User: The target is the GIY-YIG domain of UvrABC system protein C from Christiangramia forsetii.

Target sequence: NSPGVYQYFDKNGKILYVGKAKNLKKRVTSYFNKNHDSHRIGVMVKKICEIKHIVVASETDALLLENNLIKKHQPRFNV

Starting nanobody, numbered sequentially: QGQLVESGGGLVQPGGSLRLSCADAGDNFILYVAAWYRQAPGKERELVARILPGGVASYADFVKGRFTISRDNAKSTLYLQMNSLKPEDTAMYYCARRSIIRLPGDRPTYWGQGTRVTVSA

Predicted complex (target, then binder):
């Protein structure tokens, strides 16, 4: 229950998505338990093989790290 | 950490079928990649099938369409339907799971105790 940044990876280690969460388990579980309004998100969920989670000191730090990782990796499923 | 308990093994004739089950007594089964492995006497443990939390499965080449892995996340249960069994499928079958969440440090594979499958005339 700490602020953090998560990254979804496919079976080949390619990054799919970067996001923020205060509760990683709850956030990730919601991706797998619900039909998504977006076909795009449904495709992503089927590909998730691994998740990297980085705990940070604050929500501000999480936002900055998330932005930096999105800029660096340009993940396929981030807008 | 949960406990994995396999069941459904037994003795069956060539060409027969068995359905293995693996109950995960732990919480949050949906957060795991789950798999079946097998080990015949004198051989190394080998992957049979693997299934992602999203339901995408993959199989070892020797399966050749004979086995189907599935999972019921609501019941925290992993299954292996084995059809067209051959004597070379004789082995201990192990349920395994590994968290999809990579945290700094160790992410061990958790193993069940195994269920024995014997295929002989």
């Amino acid at each position: 229950n700490s602020p953090g940044v998560y990254q979804y990876f496919d079976k080949n280690g390619k990054i799919l998505y970067v996001g923020k969460a205060k509760n990683l388990k709850k956030r990730v579980t919601s991706y797998f338990n619900k039909n998504h309004d977006s076909h795009r998100i449904g495709v992503m969920v089927k590909k998730i093989c691994e998740i990297k989670h980085i705990v940070v000191a604050s929500e501000t730090d999480a936002l900055l790290l998330e932005n930096n990782l999105i800029k660096k990796h340009q993940p396929r499923f981030n807008v | 950490q949960g406990q994995l308990v396999e069941s459904g093994g037994g003795l069956v004739q060539p060409g027969g079928s068995l359905r293995l089950s693996c109950a995960d007594a732990g919480d949050n089964f949906i957060l795991y990649v789950a798999a079946w492995y097998r080990q015949a006497p004198g051989k190394e443990r080998e992957l049979v099938a693997r299934i992602l939390p999203g339901g995408v499965a993959s199989y070892a080449d020797f399966v050749k369409g004979r086995f189907t892995i599935s999972r019921d996340n609501a019941k925290s249960t992993l299954y292996l339907q084995m059809n067209s069994l051959k004597p070379e499928d004789t082995a201990m079958y192990y349920c395994a799971r590994r968290s999809i969440i990579r945290l700094p440090g160790d992410r061990p594979t958790y193993w069940g105790q195994g269920t024995r499958v014997t295929v002989s005339a």

Advisor: Every structure and every effect on binding here is a model's prediction, and none is measured.

User: What does I30F/P104Q do to the nanobody?

Advisor: In CDR1, I30 rests against target F32, while P104 in CDR3 has no lasting contact. The variant underperforms the starting design in silico, so that design remains the baseline. No reliable pose emerges, and neither mutation can be singled out.

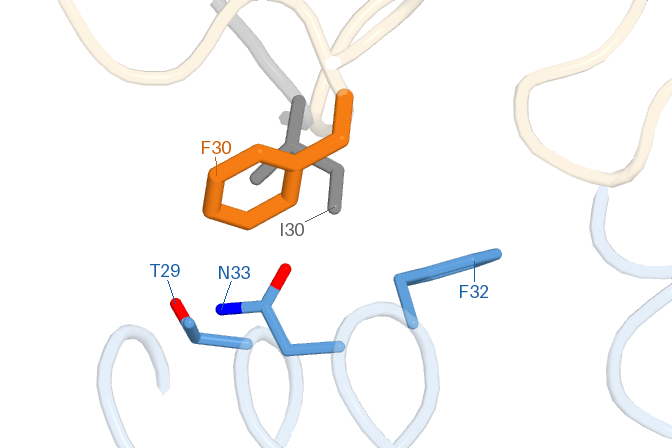
I30F is shown near target T29, F32 and N33, with the old side chain gray, the new one orange and target residues blue. Throughout, dashed lines are the polar contacts of just the one model drawn; the text counts only contacts that most of the models share.

User: How about R102L?

Advisor: R102 in CDR3 forms a salt bridge with target E50 and a backbone hydrogen bond with target I51. In silico, the variant roughly matches the baseline. Leucine keeps the backbone bond and lies against target E50 and K52, while binder N28 meets target K25. The added packing may offset the lost charge pair.

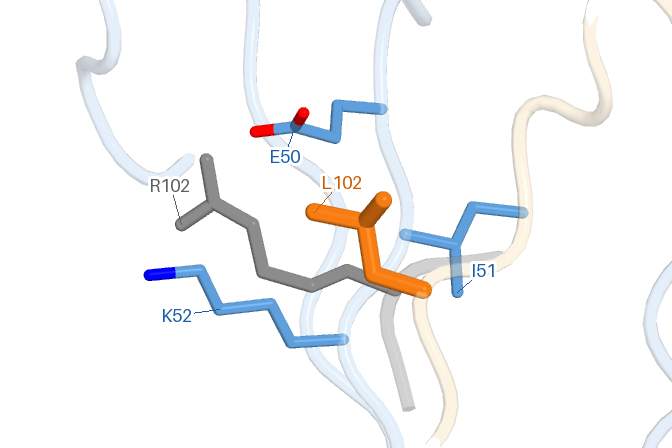
R102L appears beside target E50, I51 and K52.

User: And L31R/P53M?

Advisor: L31 in CDR1 contacts K25 and V28 on a target helix, and P53 in CDR2 contacts target F32. This pair underperforms in silico and yields no dependable pose. Arginine may be unwelcome near the positive K25, or the loop may need proline's rigidity.

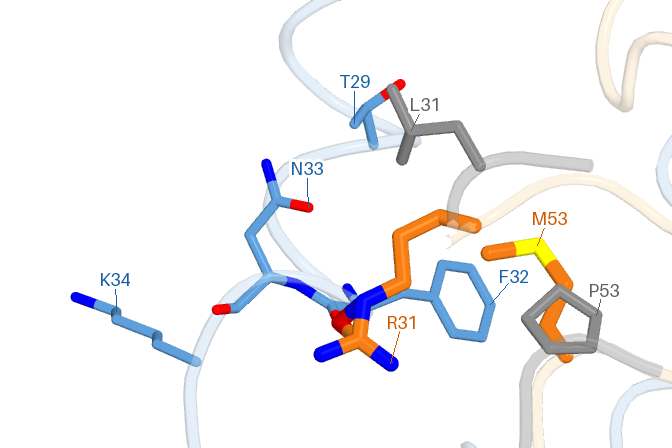
L31R/P53M is shown with target T29, F32, N33 and K34, the old binder overlaid on the new pose.

User: What happens with R102V?

Advisor: This again replaces the arginine paired with target E50, and the result is about level with the baseline in silico. Valine touches target E50 and K52 and makes backbone hydrogen bonds to target I51 and H53, while binder I101 reaches target K25. The salt bridge looks dispensable here.

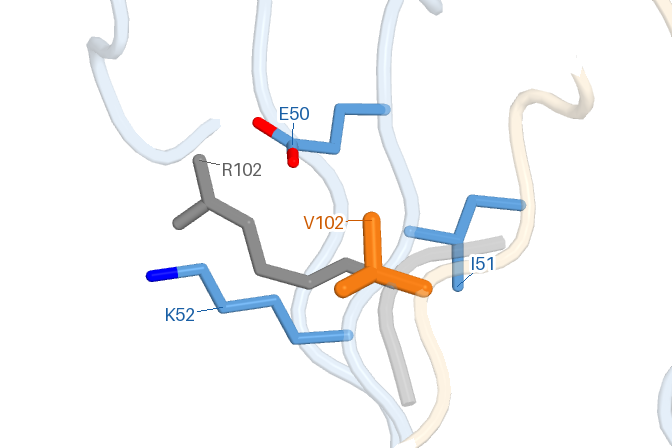
R102V is drawn with target E50, I51 and K52.

User: What about R50V/V56Q/R107K?

Advisor: In CDR2, R50 grazes target C49 and V56 leans on target K46; in CDR3, R107 forms a salt bridge with target E50. Performance in silico is essentially unchanged. V50 and K107 hold no steady contact, Q56 skims target K11, K46 and K47, and binder I100 loses its packing against target I51. Possibly in compensation, binder S58 hydrogen bonds to target K11 and binder I101 meets target K25.

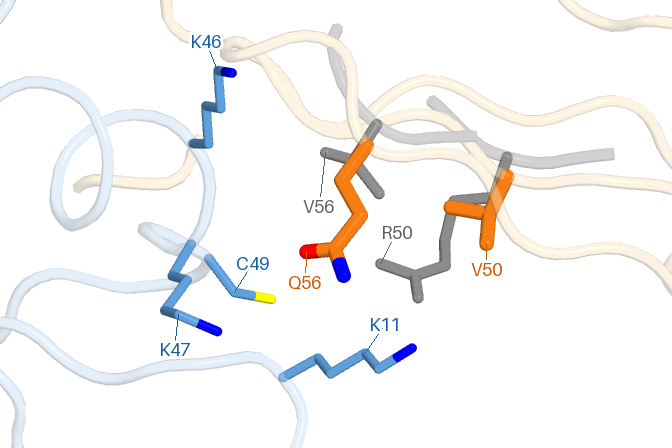
V56Q and R50V are shown with target K11, K46, K47 and C49.

User: How does V33L fare?

Advisor: V33 in CDR1 only brushes target C49. The variant is comparable to the baseline in silico. Leucine finds no stable partner, and new contacts from binder N28 to target K25 and from binder I30 to target T29 and N33 bring no evident benefit.

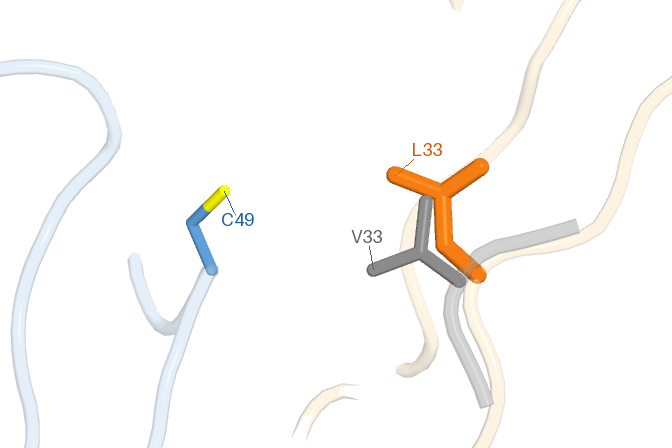
V33L appears near target C49.

User: And R102T/L103Q?

Advisor: R102 engages target E50 and I51, while its neighbor L103 just reaches target H53. This variant neither outperforms nor underperforms in silico. Threonine retains the E50 packing and the I51 backbone bond, and glutamine still only grazes H53. At binder position 102, the main chain seems to matter more than the side chain.

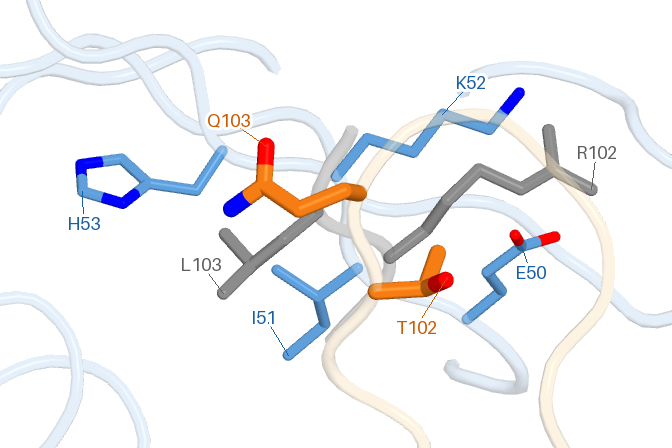
R102T/L103Q is drawn alongside target E50, I51, K52 and H53.

User: What does I30W/P104H do?

Advisor: I30 sits on target F32, and P104 has no regular partner. The variant underperforms in silico, with no trustworthy placement. As with I30F/P104Q, an aromatic ring might crowd the target helix, but both variants also remove a proline that may shape CDR3.

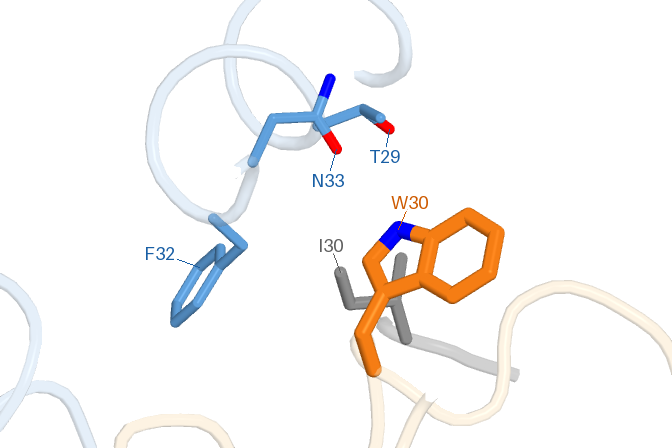
I30W is shown by target T29, F32 and N33.

User: How about I30T/G54V?

Advisor: I30 contacts target F32, and G54 in CDR2 lightly touches target F32, V45 and K46. In silico, the baseline outperforms this pair. The pose is too uncertain to read, though threonine offers F32 less nonpolar surface and valine may not fit where glycine does.

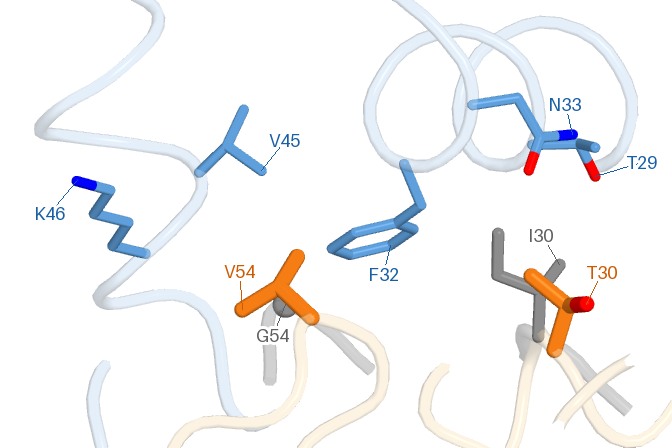
G54V and I30T appear with target T29, F32, N33, V45 and K46.

User: What about L31D/L52D/I100W?

Advisor: L31 touches target K25 and V28, and L52 in CDR2 touches target C49. I100 in CDR3 nestles among target F32, C49 and I51, with a backbone hydrogen bond to I51. The combination underperforms in silico and cannot be placed with confidence. Burying two carboxylates on a largely nonpolar surface is probably costly, and tryptophan may be too large.

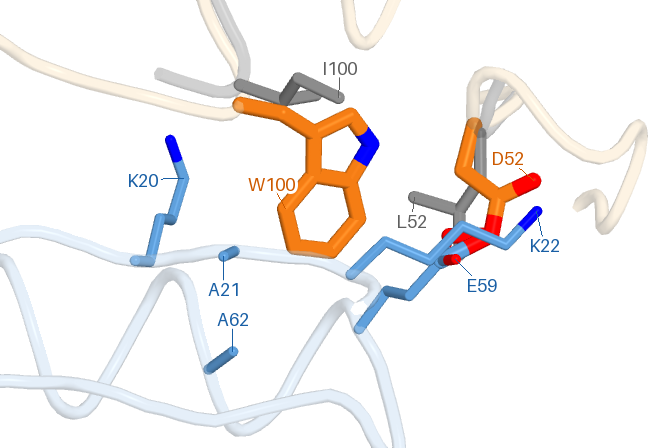
I100W and L52D are shown with target K20, A21, K22, E59 and A62, the old binder overlaid on the new pose.

User: And V56L/R102V?

Advisor: V56 rests on target K46, and R102 pairs with target E50. The variant slightly outperforms in silico and becomes the baseline. V102 packs against target E50 and K52 and keeps the backbone bond to target I51, while L56 merely brushes K46. Since R102V alone is neutral, the gain seems to need L56, but the contacts do not explain why.

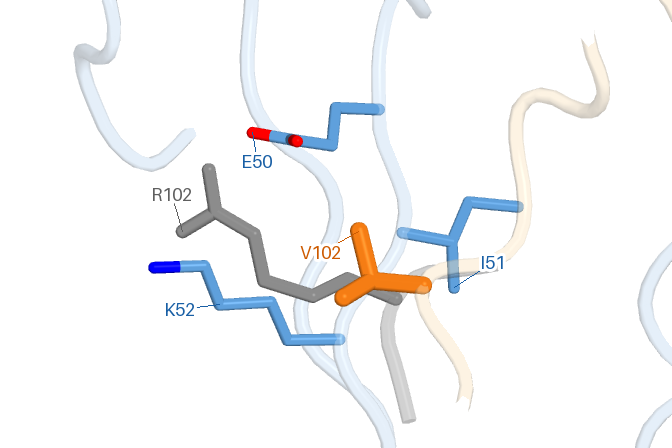
R102V is shown against target E50, I51 and K52.

User: What happens with V33I/I100A/T109I?

Advisor: V33 grazes target C49, I100 contacts target F32, C49 and I51, and T109 in CDR3 has no steady partner. The result is on a par with the baseline in silico, so these mutations are not kept. I33 now packs against C49, A100 retains its packing and backbone bond with I51, and binder L31 reaches F32. These neighbors may cover what the smaller alanine leaves open.

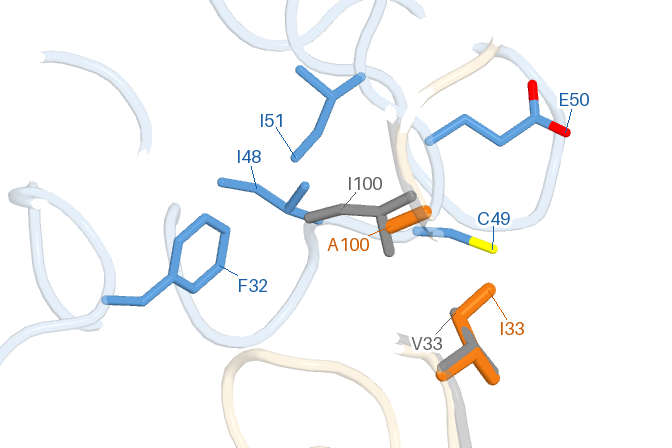
I100A and V33I are drawn with target F32, I48, C49, E50 and I51.

User: How does L31Y/P53V/V102L fare?

Advisor: L31 lies on target V28, P53 on target F32, and V102 along target E50, I51 and K52. This variant underperforms by a wide margin in silico and has no reliable pose. Leucine at 102 is tolerated in the starting design, so suspicion falls on the other two mutations, which may spoil the fit against the helix.

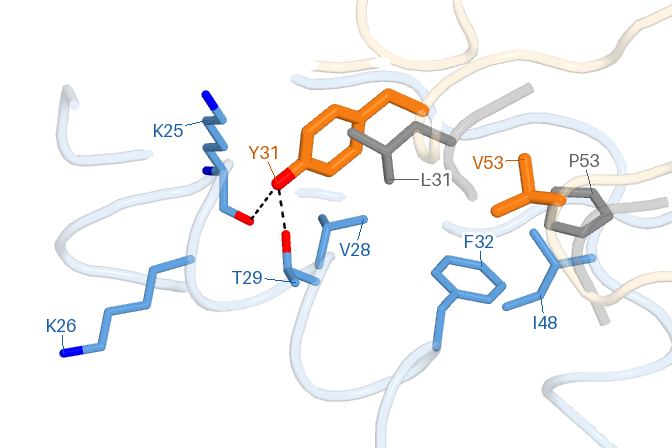
L31Y and P53V appear with target K25, K26, V28, T29, F32 and I48.

User: What about L52Y/I100A?

Advisor: Both old residues touch target C49, and I100 also contacts target F32 and I51. In silico the pair outperforms the baseline, and both mutations are carried forward. Y52 stays on C49, while A100 keeps only its backbone bond to I51. Binder L31 gains F32, and binder I101 gains target H53. A larger residue at 52 and a smaller one at 100 may let the loops settle more snugly, though neither is tested alone.

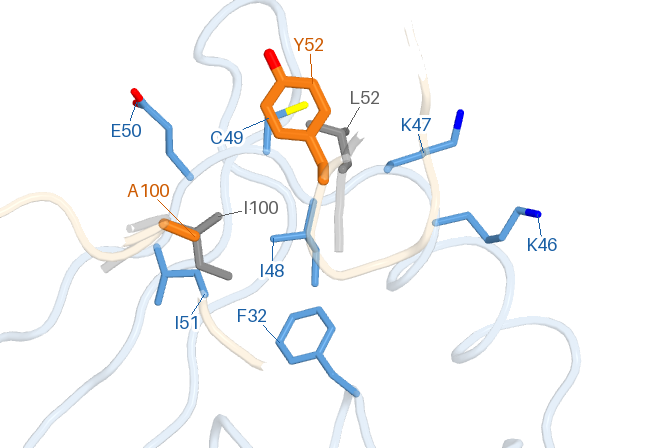
I100A and L52Y are shown with target F32 and the stretch from K46 to I51.

User: And I30T/I101V?

Advisor: Here I30 contacts target T29 and F32, and I101 in CDR3 contacts target I51 and H53. The variant slightly underperforms in silico, leaving the baseline in place. Those contacts persist, T30 adds a hydrogen bond to target N33, binder N28 adds one to target T29, and binder L56 meets target K11. Because such bonds compete with water, they may not repay the nonpolar surface lost from the isoleucines.

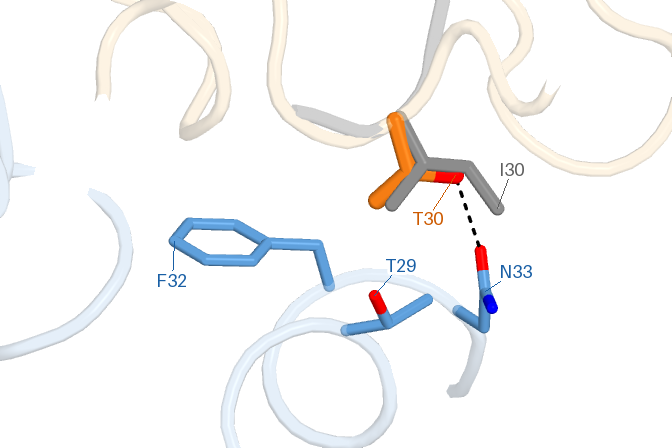
I30T is drawn beside target T29, F32 and N33.

User: What does N28D/V33I/D106G do?

Advisor: Neither N28 in CDR1 nor D106 in CDR3 holds a steady contact, and V33 skims target C49. This variant outperforms in silico and takes over as the baseline. D28 forms a salt bridge with target K25, I33 still only skims C49, G106 has no partner, and binder L31 loses target V28. The new charge pair is a plausible cause, but its effect is not isolated.

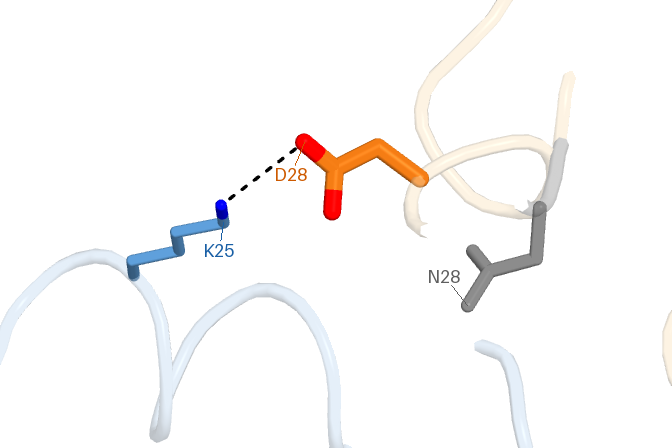
N28D is shown with target K25.

User: How about L103T?

Advisor: L103 in CDR3 has no lasting target contact in this baseline. The variant outperforms by a small margin in silico and is kept. Threonine has no lasting contact either, so the interface offers no explanation.

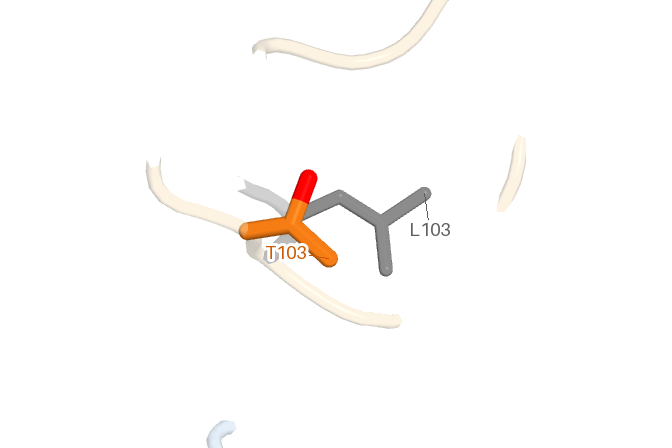
L103T is shown with no target residue close enough to draw.

User: Which design comes out best overall?

Advisor: The one carrying N28D/V33I/L52Y/V56L/I100A/R102V/L103T/D106G. It far outperforms the starting design in silico, although its interface is predicted with only moderate confidence.

Its sequence is: QGQLVESGGGLVQPGGSLRLSCADAGDDFILYIAAWYRQAPGKERELVARIYPGGLASYADFVKGRFTISRDNAKSTLYLQMNSLKPEDTAMYYCARRSAIVTPGGRPTYWGQGTRVTVSA

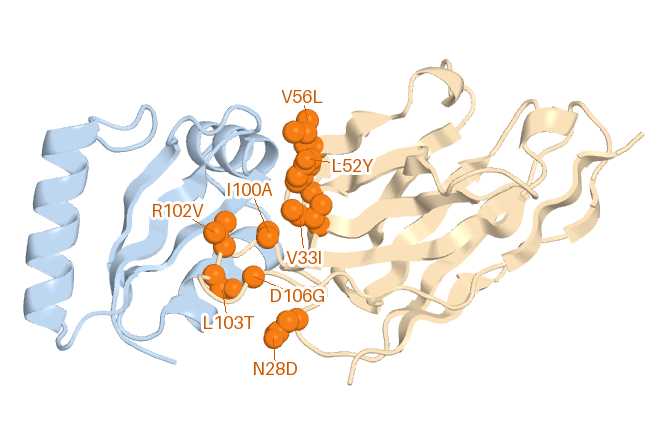
The whole final complex is shown with the target pale blue, the binder pale orange and the side chains that differ from the start as orange spheres.

User: What does this target want from a binder?

Advisor: The predictions favor main-chain pairing with the target strand from C49 to H53. Binder A100 and V102 hydrogen bond to the backbone of target I51, and binder I101 lays a nonpolar side chain across target I51 and H53. Position 100 can be small, while 102 accepts arginine, leucine, valine or threonine. Tyrosine at binder position 52, covering target C49, is favored together with alanine at 100.

They also favor nonpolar cover for target F32, supplied by binder I30, L31 and P53. In the final model, I30 also touches target N33 and L31 touches target V28. Complementary charges flank these contacts, with binder D28 facing target K25 and binder R107 facing target E50, although a salt bridge to E50 can be lost without an evident penalty.

The main thing to avoid is disturbing the residues around F32. Every variant that replaces binder I30, L31 or P53 underperforms in silico, including those that bring in aromatic rings, charges or threonine. Each carries several mutations, so the predictions support preserving this cluster as a whole without showing which member matters most.